# Editing a minibinder against a PaREP1 family protein

The target is a PaREP1 family protein from Sulfolobaceae.

Target sequence: MTRNKAKSLLINSVRRVKISLFYLESGFIDEARKEIQKSWREVISALLILNLYSIVEDNKDREIIHYSVPRSKIFSISKSLEDRGYKDLVKISSMYFSSLQELPKSEIKVLISALADEEIMHIKEWFSEIWDEKLDEMLNEVKIRR

Starting binder: MINLFGLSDSEKKKKIAEEFARILKKNGLSSFSRKELKKKLANLFFNVVDMEVLKEFADALSPEEKELVKKVLHEIMEDFDDED

Folding the sequences together gives this model.
């Protein structure tokens, strides 16, 4: 049940990277930005679900997190997960929050690409315990011609 | 129908995506029902092609076609969100 939800979120996060890069290529900058932001929240949510009882002490907070990770909690959750060995989460979450800012188009395009690259580079290692052949195929499809 | 004989898996995927883009371009996107278009685009994007082919697909679309694809992709992602 819980691992199925984390895997579903992870699959969607990779789908959103692919769509974000397609939107970026198509000139849909705002849509690309929104998709990569949703993708990052799905990665954090998936990692949190896999680590829920080790990171979240309050049962009430555990129940809320099953549905969604509040944006206000992304940094603290990223830090807790990084302390458990998930490298670079705080750095990438900082890039995510930078993407929420009003930035010039040239800067936001670079930031979207950088967020996509960071996710692509790390998710196989971060999610090794649920990683399978389907996810590997999906990841390889987004790596080509960056 | 495209000829896939003798092609690697990567070459087969590229040919399929190019033929799909050609079909969409020749018939205009309005020639598909929305339901059928969702099915074809979901398969194209998530089961058939890599980013190199999607770049070529994007380059082949008119601005109007790009807007329709954007709307349909939004609907597809909402469907995936509901698969929990």
């Amino acid at each position: 049940m819980t691992r199925n939800k984390a895997k579903s979120l992870l699959i969607n996060s990779v789908r959103r990277v692919k769509i974000s890069l397609f939107y970026l290529e198509s000139g849909f900058i705002d849509e690309a930005r929104k998709e990569i932001q949703k993708s990052w929240r799905e990665v954090i949510s998936a990692l949190l679900i896999l680590n829920l009882y080790s990171i979240v002490e309050d049962n009430k907070d555990r129940e809320i997190i099953h549905y969604s990770v509040p944006r206000s909690k992304i940094f603290s959750i990223s830090k807790s997960l990084e302390d458990r060995g998930y490298k670079d989460l705080v750095k990438i979450s900082s890039m995510y929050f930078s993407s929420l800012q009003e930035l010039p188009k040239s800067e936001i395009k670079v930031l979207i690409s950088a967020l996509a690259d960071e996710e692509i580079m790390h998710i196989k290692e971060w999610f090794s315990e649920i990683w399978d052949e389907k996810l590997d195929e999906m990841l390889n499809e987004v790596k080509i011609r960056r | 129908m495209i000829n896939l004989f003798g092609l690697s898996d990567s070459e087969k995927k590229k040919k399929i995506a190019e033929e799909f883009a050609r079909i969409l371009k020749k018939n205009g996107l309005s020639s598909f029902s929305r339901k059928e278009l969702k099915k074809k685009l979901a398969n194209l994007f998530f089961n058939v092609v890599d980013m190199e082919v999607l770049k070529e697909f994007a380059d082949a679309l008119s601005p109007e076609e790009k807007e329709l694809v954007k709307k349909v992709l939004h609907e597809i992602m909402e469907d995936f969100d509901d698969e929990d």

Every structure and binding effect described here comes from computation, not measurement.

## Helix 4 and its neighbor, helix 3

What do L73->M and M77->Y do in the binder's helix 4?

Result: The predicted effect is strongly negative. Originally, L73 rests against target F22 and Y23, and M77 against target R15, R16 and I19. The variant cannot be placed reliably, perhaps because tyrosine crowds this surface. The starting design remains the parent, the best design so far, on which edits are made.

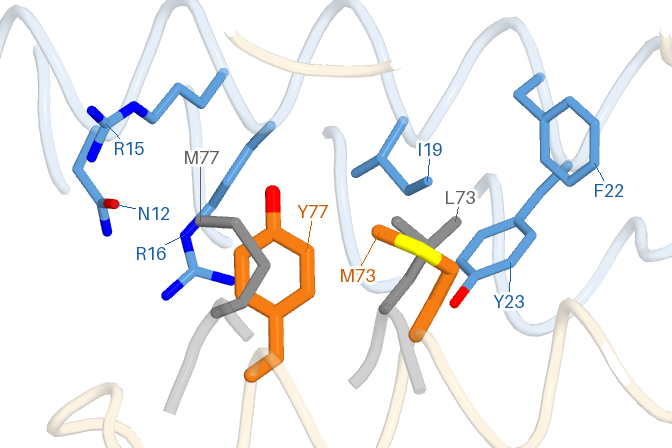
M77->Y and L73->M near target R15, I19 and F22, with old side chains gray, new ones orange and target residues blue. Each close-up shows one of several predicted models, with close polar atoms joined by dashes; the text goes by what most predictions agree on, which may be fewer bonds.

How does the binder respond to L54->E in helix 3 and F80->Y in helix 4?

Result: Predicted affinity is about the same, so neither edit is kept. L54 touches target K18, whereas E54 forms salt bridges with target K18 and R145, a gain that repulsion from target E141 may offset. Either ring at position 80 lies against target R15.

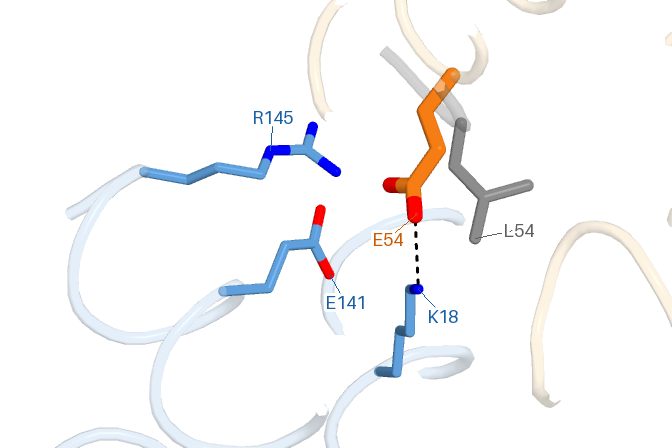
L54->E near target K18, E141 and R145, with the old binder overlaid on the new pose.

What follows from E52->D in helix 3 and K70->L in helix 4?

Result: This is a far poorer predicted binder. Position 52 only grazes the target in either form. L70 preserves the contacts with target Y23 and F28 but cannot form the salt bridge to target E31, suggesting that a positive charge suits this site.

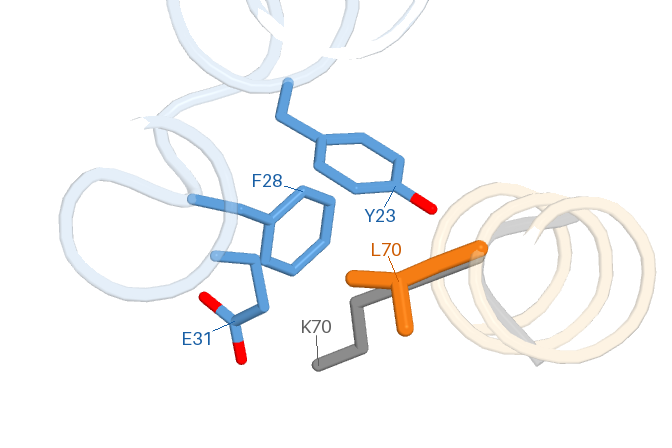
K70->L beside target Y23, F28 and E31.

What happens when K55->F in helix 3 accompanies F80->Y?

Result: Predicted affinity increases, and both edits enter the parent. K55 contacts only target E25, while F55 also reaches target L21 and I144. Y80 stays against target R15. Covering hydrophobic surface with the new ring plausibly helps, although neither edit is tested alone.

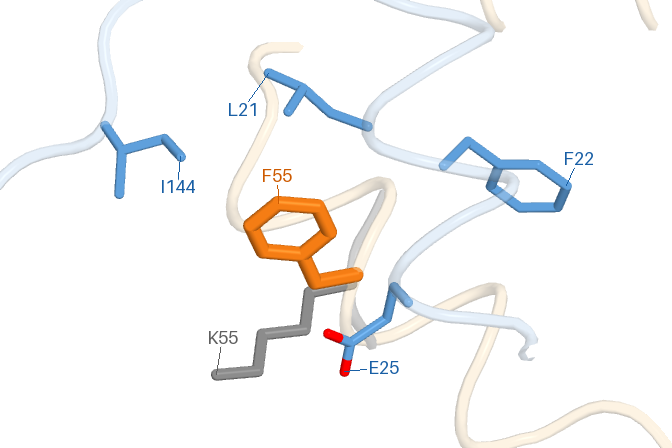
K55->F among target L21, E25 and I144.

## Helix 2 and the surface around target R15

How do F46->D in helix 2 and L54->F in helix 3 fare?

Result: The pair is computed to be favorable and is carried forward. D46 trades phenylalanine's packing against target R15 and I19 for a salt bridge to R15 and contact with target M138. F54 leans on target K18, which L54 hardly reaches in the parent, and binder S10 gains a hydrogen bond to target E137. Charge pairing and fuller packing may both contribute.

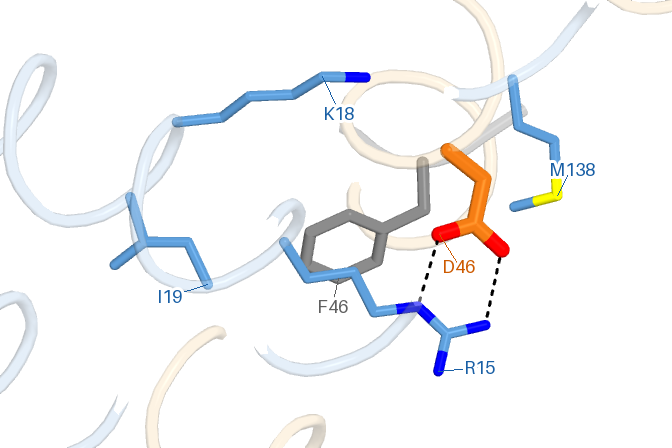
F46->D near target R15, I19 and M138.

What if D46->F is combined with D81->E in helix 4?

Result: Predicted affinity decreases sharply. F46 regains target I19 but gives up the salt bridge to target R15 and the contact with target M138. E81 pairs with target R16 just as D81 does, making position 46 the likelier cause.

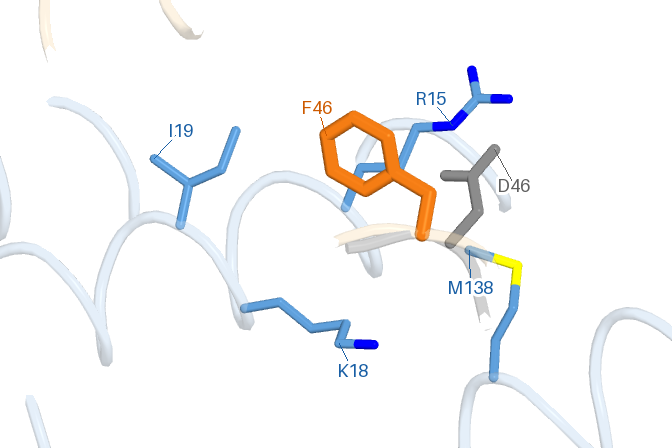
D46->F near target R15, I19 and M138.

What comes of F45->W in helix 2 with M77->I in helix 4?

Result: These edits are expected to reduce affinity greatly. W45 retains the contacts with target K18, I19 and F22, but I77 loses target R15 and R16, holding only I19. The binder shifts, possibly reflecting the bulkier ring or isoleucine's shorter reach.

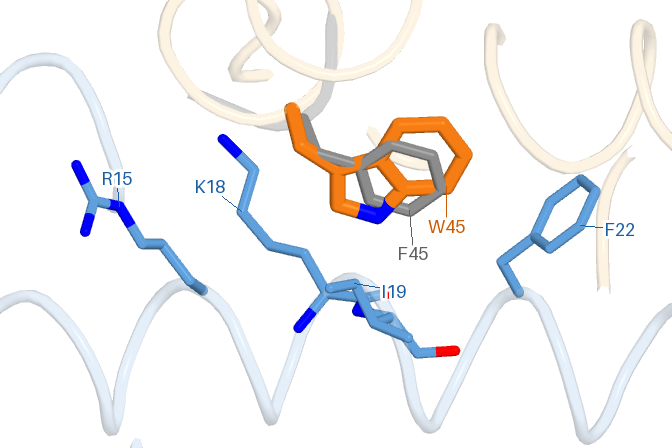
F45->W beside target K18, I19 and F22.

How about F45->Q with V49->L in the following loop?

Result: The pair is computed to be highly unfavorable. In the parent, F45 covers target K18, I19 and F22, while V49 touches target V142 and shares a backbone hydrogen bond with target K143. No dependable complex emerges, and polar glutamine may be a poor substitute for the ring.

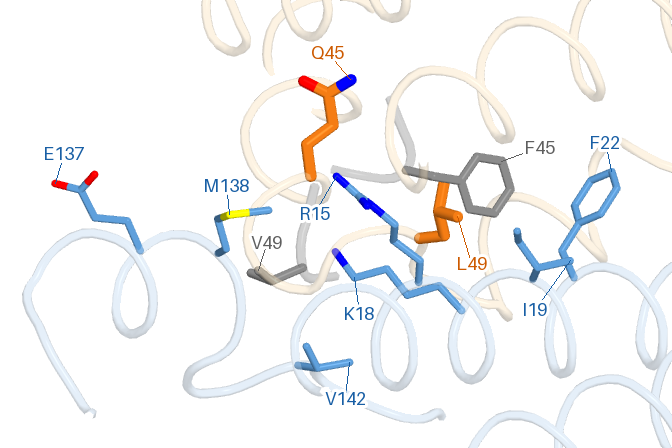
V49->L and F45->Q overlaid on the parent's pose, near target I19, F22 and V142.

## Around target K18, F22 and Y23

What do F57->M and A58->N change in helix 3?

Result: Predicted affinity decreases steeply. Both positions still touch target F22, and N58 exchanges contact with target E25 for a hydrogen bond to target S26. However, binder V49 loses target V142 and K143, so fitting in the larger asparagine may disturb contacts farther away.

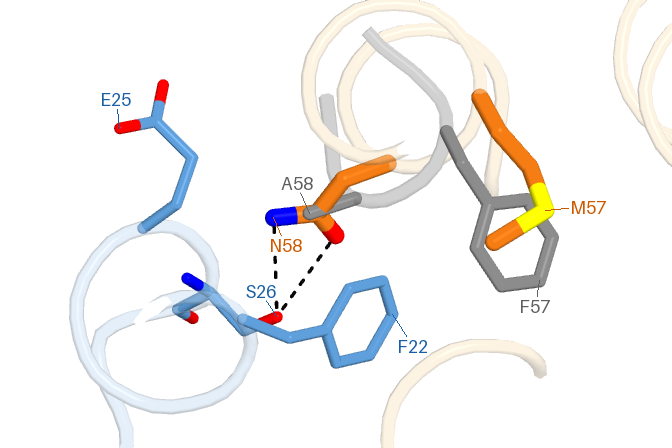
A58->N and F57->M beside target F22, E25 and S26.

Where does F54->Y lead when paired with the loop edit L61->H?

Result: The variant is a much poorer predicted binder. The parent sets F54 against target K18 and L61 against target F22. Both edits add polarity that may weaken this packing, but the variant's placement is too uncertain to tell.

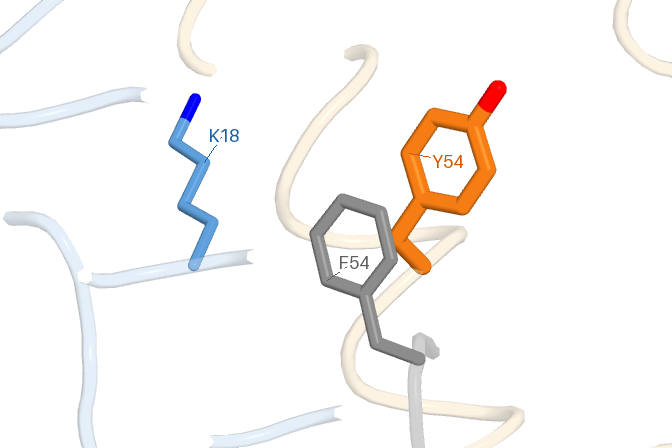
F54->Y overlaid on the parent's pose, beside target K18.

What is the effect of K70->R and D81->E in helix 4?

Result: The predicted effect is roughly neutral, and the parent stays. E81 maintains the salt bridge to target R16. R70 still lies against target Y23, F28 and E31, though without lysine's salt bridge. That bridge therefore seems dispensable when the side chain remains long and positive.

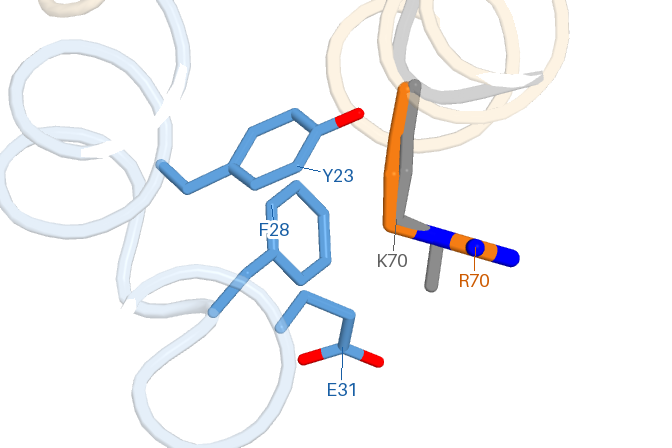
K70->R beside target Y23, F28 and E31.

## Helix 3 near target L21 and E25

How do F55->L and D59->T affect the binder?

Result: They are expected to reduce affinity substantially. T59 removes a negative charge near target E25, which might seem helpful. Yet L55 leaves target L21 and E25 for I144, and losing the ring's coverage may outweigh any relief from repulsion.

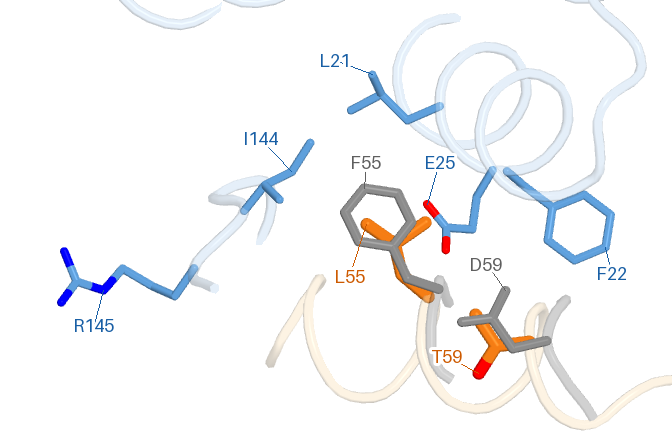
F55->L and D59->T near target L21, E25 and I144.

What happens with D46->F and F55->K together?

Result: The predicted effect is large and negative. F46 packs against target R15 and I19 without the salt bridge, while K55 loses target L21 and scarcely reaches E25. Binder F45 and V48 also lose their backbone hydrogen bonds to target K18. Either reversal could contribute.

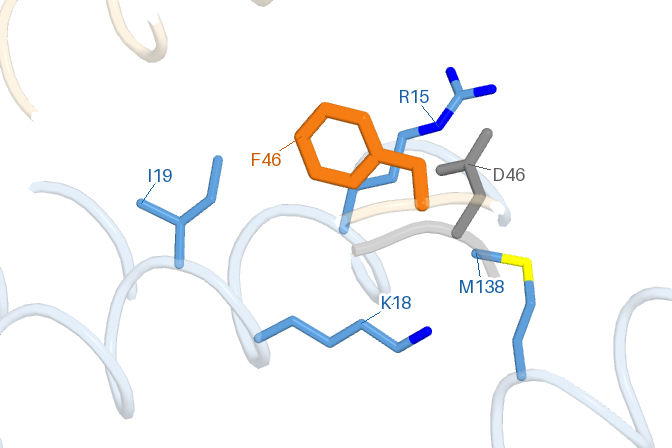
D46->F with target R15, K18, I19 and M138.

## The binder's loops and flanking helices

What does the loop edit V48->D do alongside V69->L in helix 4?

Result: The combination is computed to be very unfavorable. In the parent, V48 makes a backbone hydrogen bond to target K18, and V69 meets target F22. The variant has no trustworthy binding arrangement; repulsion from nearby target acids and crowding at F22 are both possible reasons.

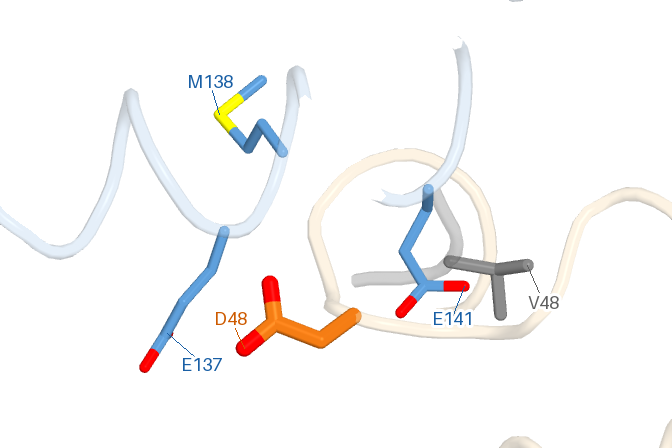
V48->D near target E137, M138 and E141.

How does the binder take F45->S with Y80->R?

Result: Predicted affinity falls far below the parent's. No reliable pose is available to explain why. Serine probably cannot replace the ring against target I19 and F22, and R80 would put a positive charge where tyrosine rests on target R15.

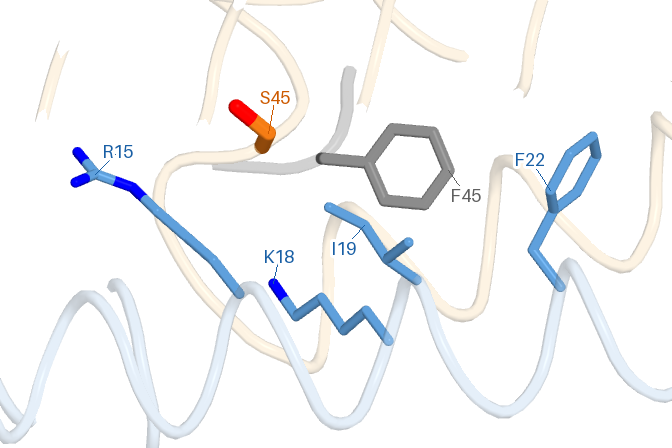
F45->S overlaid on the parent's pose, near target K18, I19 and F22.

What about V48->L together with K70->H?

Result: A large decrease in affinity is predicted. L48 loses the backbone hydrogen bond to target K18 and only brushes target E141. H70 keeps target Y23 but loses F28 and the salt bridge to E31, consistent with histidine being shorter and mostly uncharged.

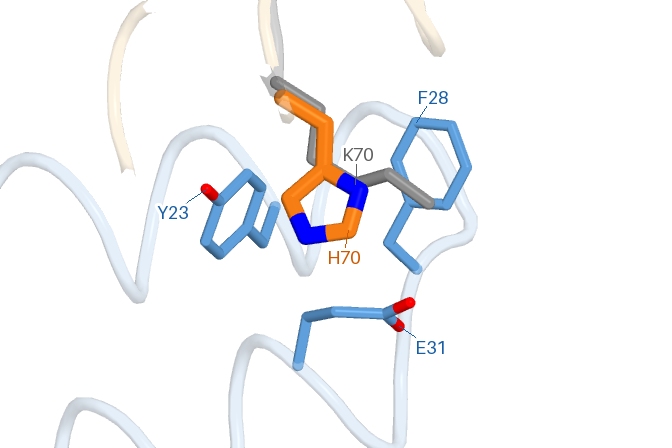
K70->H beside target Y23, F28 and E31.

What follows when D46->W joins the loop edit L61->R?

Result: This makes a far poorer predicted binder. Its position on the target is unresolved, so any explanation is tentative. Tryptophan cannot reproduce the salt bridge to target R15, and arginine brings charge to leucine's hydrophobic contact with target F22.

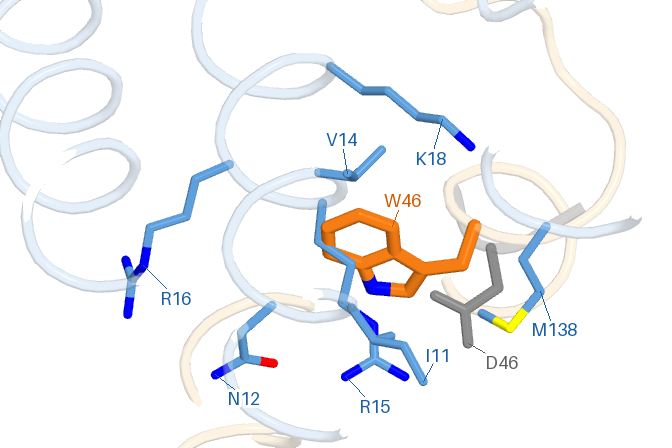
D46->W overlaid on the parent's pose, near target R15, K18 and M138.

## The target's edge from E25 to F28

How do F55->Y in helix 3 and K66->A in helix 4 fare?

Result: Their predicted effect is strongly negative. Y55 keeps target E25 but swaps L21 for R145, while A66 keeps target F28 and loses S26. The binder shifts, perhaps because the added hydroxyl fits poorly near target L21 or because alanine offers less support.

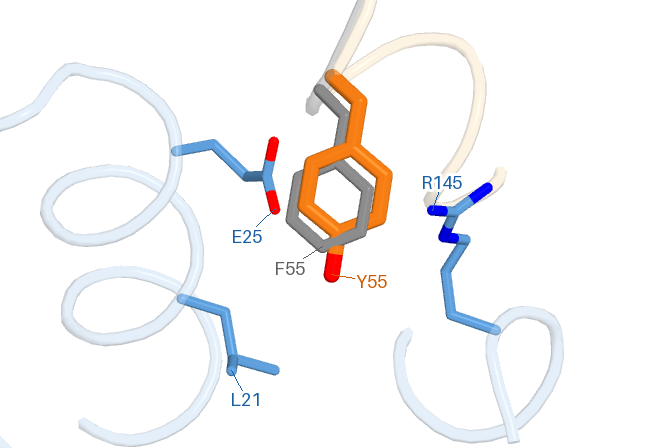
F55->Y near target L21, E25 and R145.

What do A58->W and K66->M bring?

Result: The pair is expected to reduce affinity markedly. The parent tucks A58 against target F22 and E25 and lays K66 along target S26 and F28. The variant cannot be positioned with confidence, and tryptophan may simply be too large for alanine's space.

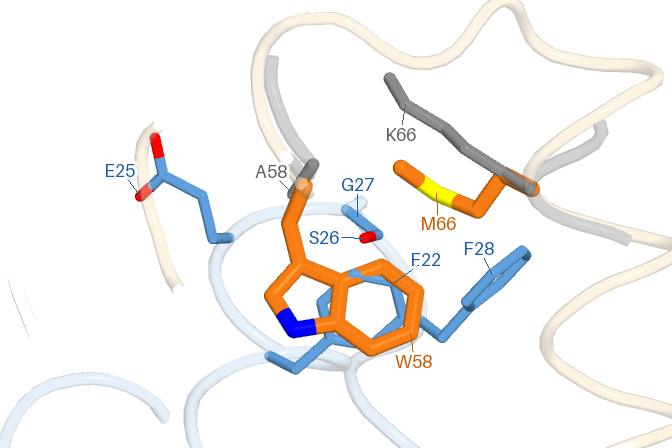
A58->W and K66->M overlaid on the parent's pose, near target F22, E25, S26 and F28.

## The whole interface

The best design carries F46->D, L54->F, K55->F and F80->Y. It is a far better predicted binder than the start, with a confidently modelled interface.

Final binder: MINLFGLSDSEKKKKIAEEFARILKKNGLSSFSRKELKKKLANLFDNVVDMEVFFEFADALSPEEKELVKKVLHEIMEDYDDED

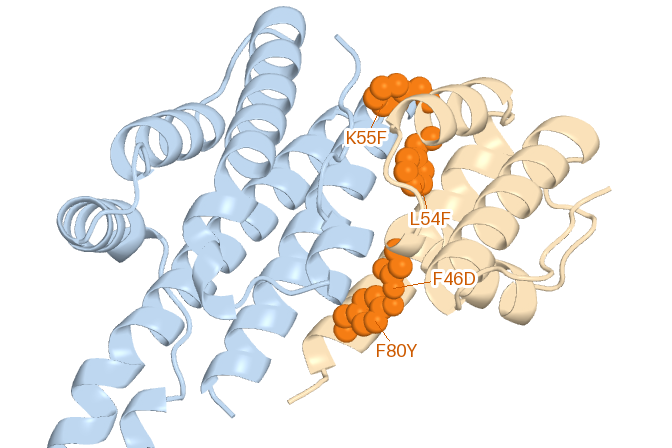
The final complex, with the target pale blue, the binder pale orange and side chains that differ from the start as orange spheres.

The predictions favor a hydrophobic center over target I19 and F22, supplied by binder F45, F57, a small A58, L61, V69, L73 and M77. Around it, they favor aspartate at binder position 46 facing target R15, phenylalanines at 54 and 55 against target K18 and L21, and a long positive side chain at 70 beside target Y23, F28 and E31. The binder's V48, V49 and M51 add backbone hydrogen bonds to target K18 or K143. Phenylalanine or tyrosine appears acceptable at binder position 80, as does either acid at 81.

The predictions disfavor variants that put polar or bulkier residues in the center, aromatics at 46, or leucine or histidine at 70, or that replace F55. Because the edits come in pairs, these preferences for individual positions remain inferences.